# Reshaping an antibody Fv against a plasmid stabilization protein

The surface this Fv covered on the plasmid stabilization protein of Geoalkalibacter subterraneus was mostly loop: a stretch mixing charged and aromatic side chains, flanked by strand residues and the C-terminal tail. All the structures and changes in binding described here came from computation, not measurement.

Target: MAHRIVWSPQALSDVEGIAEYIEQDSPFYARTVVARIVAATRNLVQFPMTGRVVPEMRDFAFREVFAFNYRIIYQVEETVVTIVAVVHGKRLLDTGCDE

Starting design: VH: QVQLQQSDAELVKPGASVKISCKASGYTSHIKLMHWVKQKPEQGLEWIGYINLNNGRAKYNEKFKGKATLTADKSSSTAYMQLNSLTSEDSAVYFCKMIGSRYWGQGTTLTVSS VL: DIVMTQSQKFMSTSLGNRVSVTCKASQNIGDSVAWFQQKPGQSPKTLIYSEGNDYSGVPDRFTGSGSGTDFTLTINNVQSEDLAEYFCQQYEESPLTFGGGTKLEIK

A model of the two together, with the target as the first chain:
Amino acid sequence: MAHRIVWSPQALSDVEGIAEYIEQDSPFYARTVVARIVAATRNLVQFPMTGRVVPEMRDFAFREVFAFNYRIIYQVEETVVTIVAVVHGKRLLDTGCDE
Amino acid sequence: QVQLQQSDAELVKPGASVKISCKASGYTSHIKLMHWVKQKPEQGLEWIGYINLNNGRAKYNEKFKGKATLTADKSSSTAYMQLNSLTSEDSAVYFCKMIGSRYWGQGTTLTVSS
Amino acid sequence: DIVMTQSQKFMSTSLGNRVSVTCKASQNIGDSVAWFQQKPGQSPKTLIYSEGNDYSGVPDRFTGSGSGTDFTLTINNVQSEDLAEYFCQQYEESPLTFGGGTKLEIK
Repeated sequence: MAHRIVWSPQALSDVEGIAEYIEQDSPFYARTVVARIVAATRNLVQFPMTGRVVPEMRDFAFREVFAFNYRIIYQVEETVVTIVAVVHGKRLLDTGCDE
Repeated sequence: QVQLQQSDAELVKPGASVKISCKASGYTSHIKLMHWVKQKPEQGLEWIGYINLNNGRAKYNEKFKGKATLTADKSSSTAYMQLNSLTSEDSAVYFCKMIGSRYWGQGTTLTVSS
Repeated sequence: DIVMTQSQKFMSTSLGNRVSVTCKASQNIGDSVAWFQQKPGQSPKTLIYSEGNDYSGVPDRFTGSGSGTDFTLTINNVQSEDLAEYFCQQYEESPLTFGGGTKLEIK
């Protein structure tokens, strides 16, 4: 069954921040990165389980795929895939639970 | 530090319903998925389902559809599990566990007895 | 559903020994395995993951290993407080499923 893609406010803010950071050096590359991030999410419509379980979360409901070195973190539900965050690959996701 | 406080033990008669609560405090992530697990001494652990505290959407183990209903109160960060049409098979300890947390709730013992 | 099998229900050992608790998945789940410790009369708590990597509250003598279908929790230098039941759990896909548990006795 195909899934609907929804972007969380946090994920949209993440992409905006990434684009702004890269534009300081290359507006062209910023557009390329954003385009790749968006394109990577399209495959999730048909194959929502293709991403690996997010290592920090260790829960089947949260998976990630990559665009360049960016982690695209998403939640898989029955008919919806929600993009919950987009972070650089060296950055740990803050789960709020681990101390 | 995340803390999960569950409601007190329940003693109920067959056919009744019960509502167990689990209140989360100290959780700062915007990702709030509360899992529920049933434990019987002879049968081990069974996953019941989860509920997303932010949007109220739940996912159930098919085995528990119709038995369990998960709801949430976002403002109080509290998850609820209602168990319906209770039988002796529902006697167990029920735990909540938040995504990403090492710790489980303290457990709520349900005893269904005539 | 993915079946998680802990073939040894009960294990007995002595202080200071090394023990290995095994868990087998009915299909390839990568390294998506968690181990829980439950002491008598207590709630389970997450102990370690198959990929390793713990928080400071778990002694270094606990290690998790394995991928695919075969997973091992190793307890080095067993201490008296390790008396507990140990469960594996897969988190690769819904429904979450648990092994039947392995009770560790320390003689």

Numbering is sequential along each chain. Binder residues carry VH or VL; all others are the target's.

At the start, F60 lay among VH W47, VH Y50, VH K59, VL S94 and VL L96, while F62 met VH I31, VH L33 and VH I99. VL Y91 lay against the loop around D59, and salt bridges held R58, R63 and E77.

## Trial 1

VH S29→I and L33→Y with VL Y55→D and L96→V: a far worse binder, by prediction. VH S29 had hydrogen-bonded to the T95 backbone, the leucines had covered F62 and F60, and VL Y55 had been peripheral. The variant could not be placed reliably, but a lost hydroxyl and resized hydrophobic side chains were plausible costs. The start remained the working design.

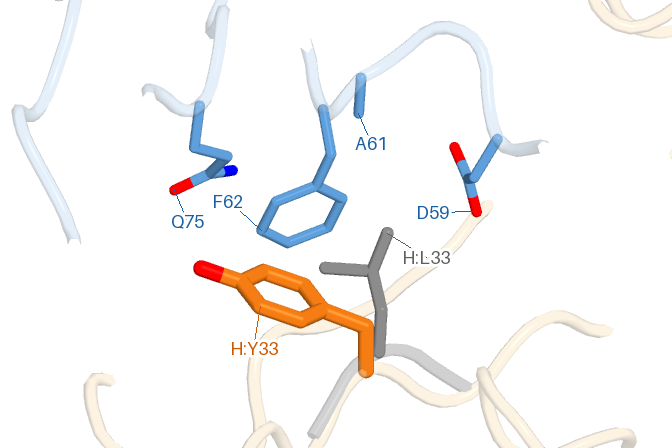
VH L33→Y near D59, A61, F62 and Q75, with the old side chain gray, the new one orange and target residues blue. Here and below, any dashes link polar atoms that lie close in one sampled model; a bond that most other predictions lack is treated as absent in the text.

## Trial 2

The predicted effect of VL Y49→D and Y91→R was strongly unfavorable. Both tyrosines had rested against R58, and VL Y91 also against V53 and D59. No dependable pose emerged; stripping both rings from R58 and putting another positive charge nearby may have been responsible.

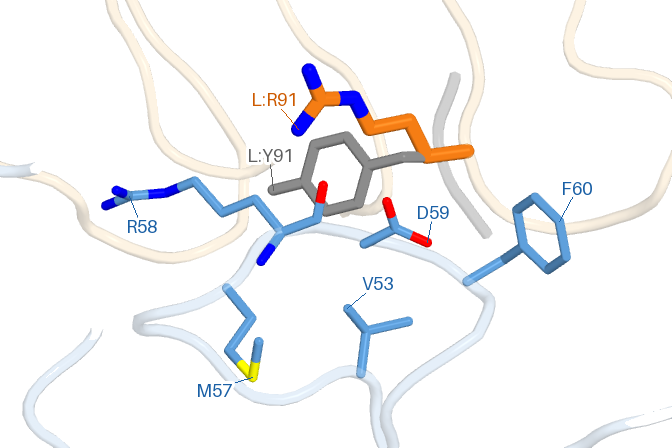
VL Y91→R, overlaid on the earlier pose, near V53, R58, D59 and F60.

## Trial 3

In silico, VH G26→V and Y27→F with VL Y55→F and Y91→M sharply lowered affinity. Phenylalanine lacked the hydroxyl VH Y27 had probably offered the T95 backbone, and methionine lacked the flat face of VL Y91. The other positions had made little or no contact. Without a trustworthy structure, the cause stayed open.

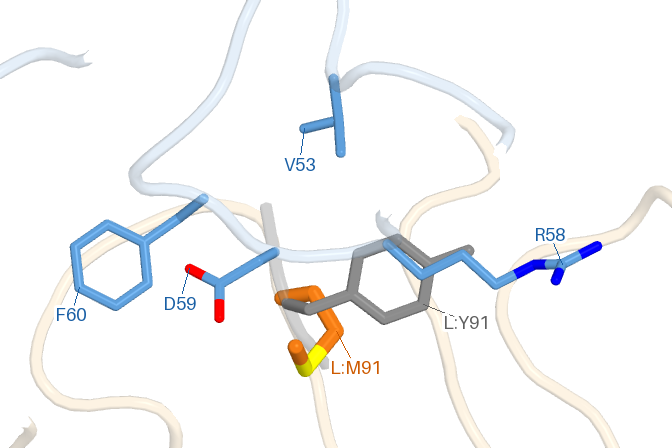
VL Y91→M, superposed on the earlier pose, beside V53, R58, D59 and F60.

## Trial 4

VH Y27→L, T28→E and Y50→F with VL S94→H gave a much poorer predicted binder. VH Y50 and VL S94 had both bordered F60, and VH Y27 and T28 had faced the tail. The new contacts were uncertain, though histidine may have crowded F60 while leucine gave up the hydrogen bond to T95.

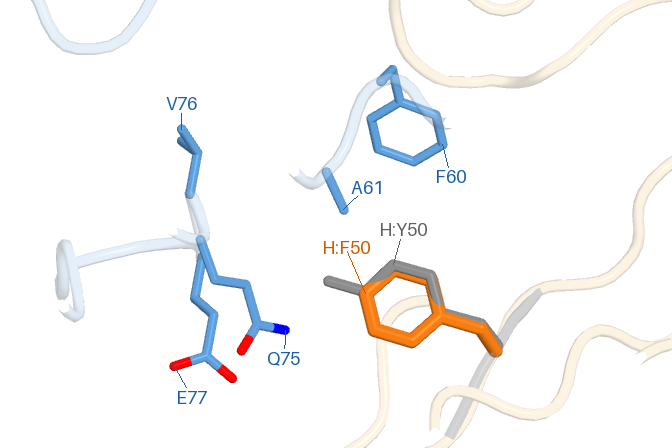
VH Y50→F, laid onto the earlier pose, near F60, A61, Q75 and E77.

## Trial 5

For VH L33→F with VL Y55→F, the computed effect was heavily unfavorable, leaving no reliable pose. VH L33 had sat against F62, whereas VL Y55 had only grazed R58 and E99. Together with trial 1, this suggested limited room for a ring at VH 33, although neither aromatic was tested alone.

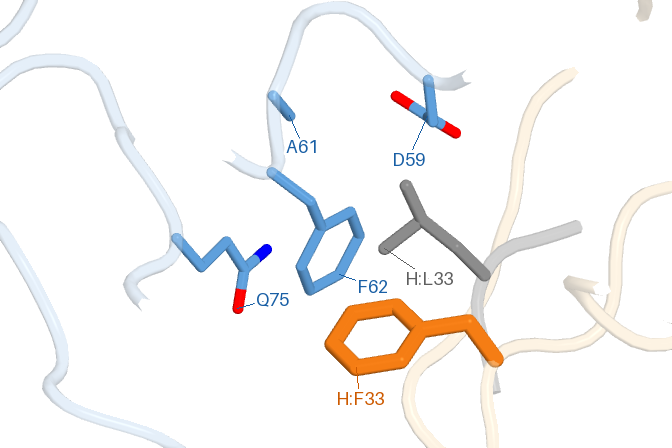
VH L33→F beside D59, A61, F62 and Q75.

## Trial 6

In the model, VL Y91→R and S94→D greatly reduced affinity. The old residues had lined the R58–F60 loop, and the new ones could not be located with confidence. A carboxylate against the F60 ring would probably be costly to desolvate, and arginine might again have repelled R58.

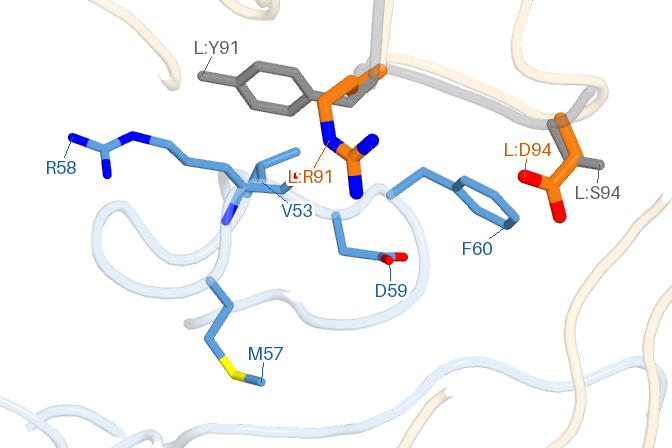
VL Y91→R and S94→D, overlaid on the earlier pose, near V53 and M57–F60.

## Trial 7

VH I31→E and L33→I: a far weaker binder in the calculation. Both originals had touched F62, and VH I31 also M57. The pose was unresolved, but charge beside this greasy patch, or altered branching at VH 33, could have spoiled the fit.

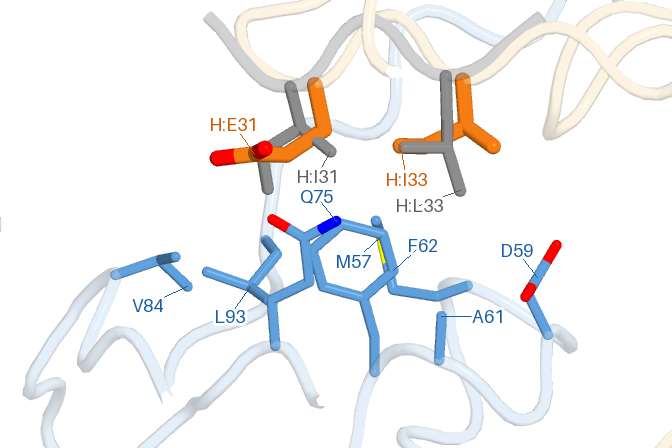
VH I31→E and L33→I near M57, F62, V84 and L93.

## Trial 8

The predicted effect of VL E51→D and E93→S was favorable, and both entered the working design. The shorter VL D51 kept the salt bridge to R58. VL S93 still brushed F60 but no longer R63. A less flexible acid may have been cheaper to immobilize, though the contacts did not show which swap mattered.

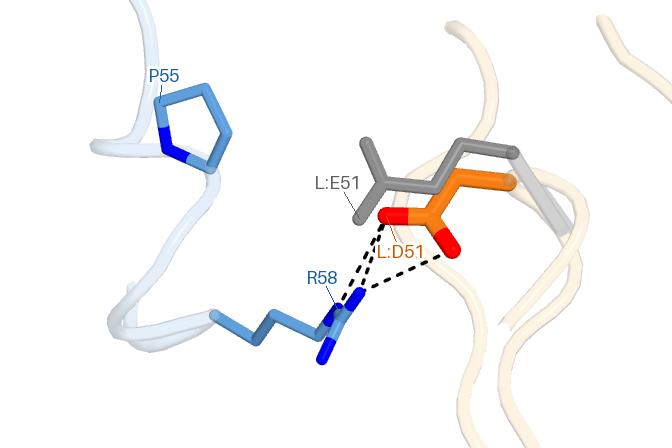
VL E51→D beside P55 and R58.

## Trial 9

In silico, VH K59→H with VL S94→Y cut affinity steeply and left the pose uncertain. The lysine had lain along F60 and, in the working design, paired with E78. Histidine would struggle to do both, and tyrosine may have been too bulky beside F60.

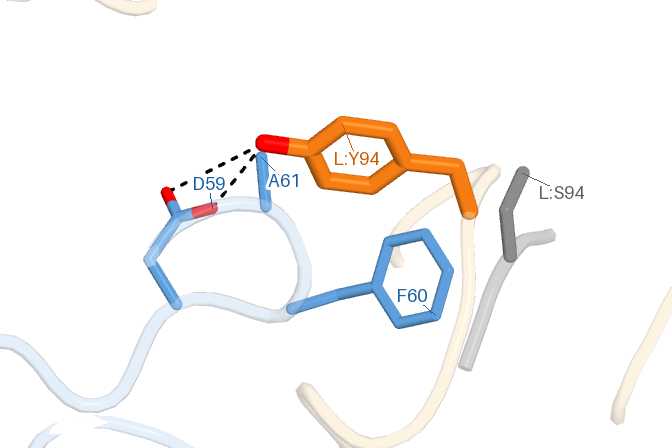
VL S94→Y near D59, F60 and A61.

## Trial 10

VL Y55→N and S94→A: essentially no change in predicted binding, so neither was kept. Alanine preserved the F60 contact, VL N55 lost the tyrosine's contact with D98, and VL Y91 slipped off D59. The VL Y55 ring seemed dispensable, unless alanine had masked its loss.

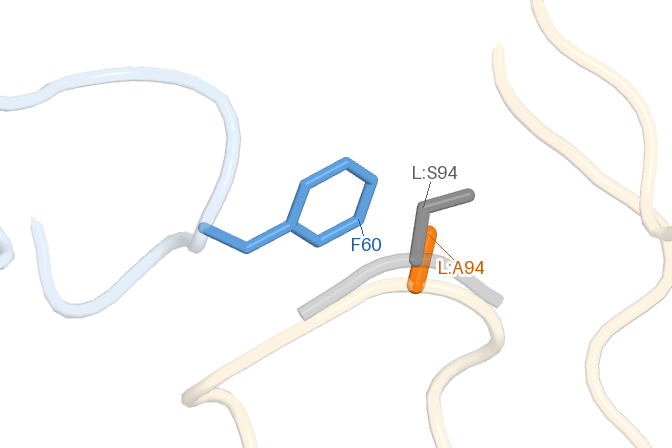
VL S94→A beside F60.

## Trial 11

For VL G30→D and S94→A, the computed effect was favorable, and both were carried forward. Alanine again met F60, while VL 30 made no lasting contact before or after. A small nonpolar group plausibly suited the ring, but the contacts did not explain the gain.

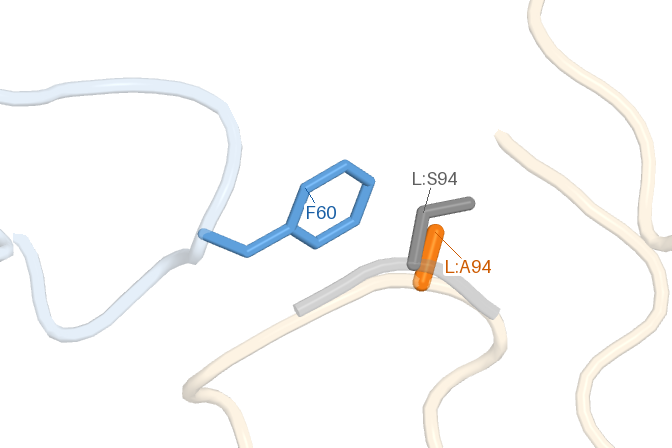
VL S94→A and the target's F60.

## Trial 12

In the model, VH H30→Y and N52→D with VL S32→N and A94→P raised affinity, and all joined the working design. VH D52 turned a glancing contact with Q75 into a hydrogen bond, VL N32 engaged V53 more fully, VL P94 stayed against F60, and VH Y30 just reached T95. Together these apparently outweighed placing an acid near E77 and losing the packing of VH R57 against that residue.

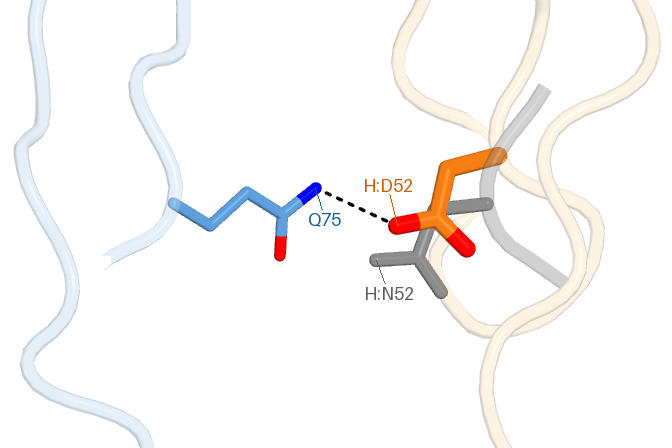
VH N52→D beside Q75.

## Trial 13

VH Y50→D with VL P94→D made a far worse predicted binder, with no credible pose. Both old rings had flanked F60, and the tyrosine had also covered A61. Replacing them with carboxylates probably deprived F60 of its nonpolar shelter.

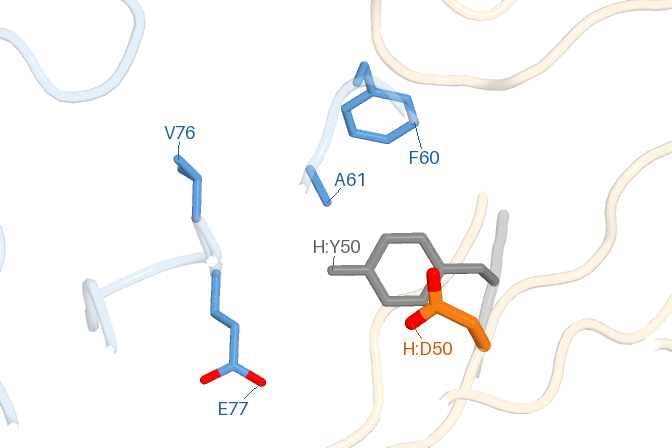
VH Y50→D near F60, A61, V76 and E77.

## Trial 14

The expected effect of VL N32→D and Y91→K was strongly unfavorable. Both originals had contacted V53, and the variant could not be positioned reliably. Arginine, methionine and lysine at VL 91 had now all accompanied large losses, suggesting that the ring mattered, though each came with other swaps.

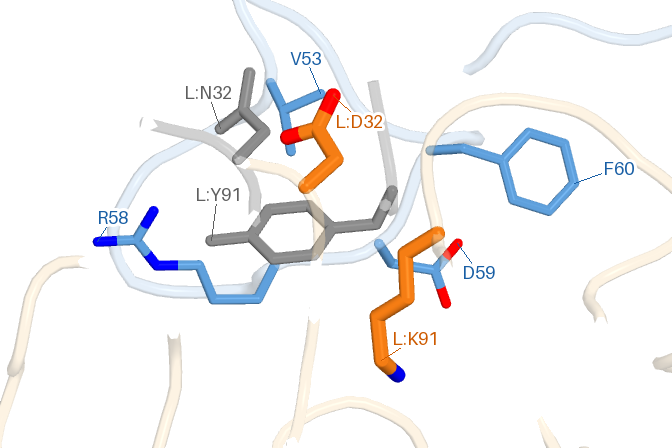
VL Y91→K and N32→D near V53, R58, D59 and F60.

## Trial 15

In silico, VH S29→F and I99→V with VL D31→K and P94→A lowered affinity, and the swaps were dropped. VH F29 traded hydrogen bonds to the T95 and G96 backbone for packing against M57 and L93–T95. VH V99 no longer reached F62, VL A94 still met F60, and VL 31 stayed out of contact. Elsewhere, VH I31 gained V84, but VH Y50 left A61 and VH N55 lost its hydrogen bond to E77. The new packing apparently did not repay the losses.

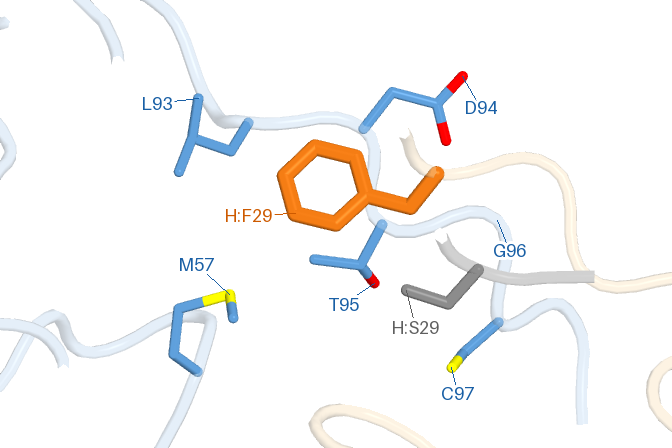
VH S29→F near M57 and L93–C97.

## Trial 16

VH I31→N with VL E92→L: about the same predicted binding, leaving the working design unchanged. VH N31 let go of M57 and F62, and VH Y50 of A61. VL L92 lost the R63 salt bridge but kept its backbone hydrogen bond there. New contacts, VH Y30 against M57 and a hydrogen bond from VL Y91 to R58, may have compensated.

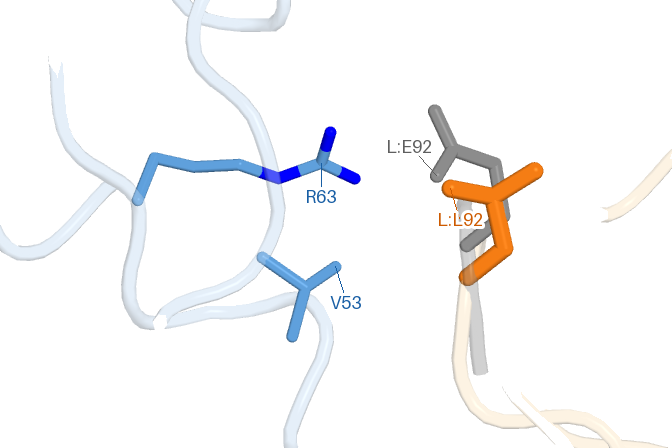
VL E92→L beside V53 and R63.

## The final design

The best design came from trial 12 and was predicted to bind far better than the start. It carried VH H30→Y and N52→D, plus VL G30→D, S32→N, E51→D, E93→S and S94→P.

Final design: VH: QVQLQQSDAELVKPGASVKISCKASGYTSYIKLMHWVKQKPEQGLEWIGYIDLNNGRAKYNEKFKGKATLTADKSSSTAYMQLNSLTSEDSAVYFCKMIGSRYWGQGTTLTVSS VL: DIVMTQSQKFMSTSLGNRVSVTCKASQNIDDNVAWFQQKPGQSPKTLIYSDGNDYSGVPDRFTGSGSGTDFTLTINNVQSEDLAEYFCQQYESPPLTFGGGTKLEIK

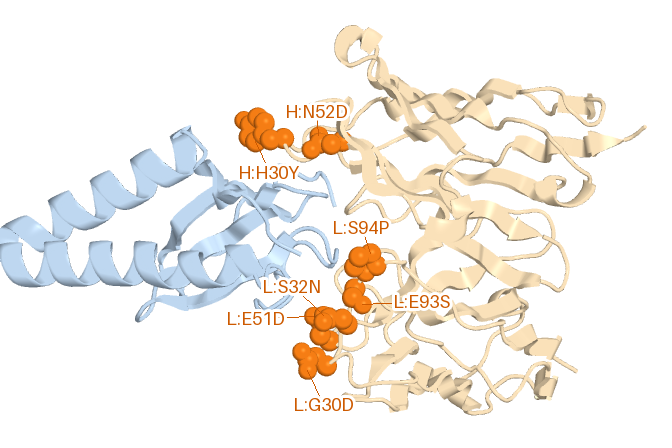
The whole final complex, with the target pale blue, the binder pale orange and side chains changed from the start as orange spheres.

## What this target wants

The predictions favored a snug enclosure for F60, built from VH W47, VH Y50, the stem of VH K59, VL L96 and a small uncharged residue at VL 94, whether serine, alanine or proline. They favored aliphatic VH L33 and I99 against F62, and tyrosines at VL 49 and 91 against R58.

Around that core, the preferred partners were polar: VL D51 and D54 for R58, VH H35 for D59, VH D52 for Q75, VH N55 and R57 for E77, VH K59 for E78, and VH T28 and S29 for the tail backbone. VH 31, VL 55 and VL 92 tolerated some change.

Since swaps always came in groups, these preferences remain inferences. The predictions argued most consistently against acids or bulky rings at VL 94, aromatics at VH 33, and replacing VL Y91 with a long, flexible side chain.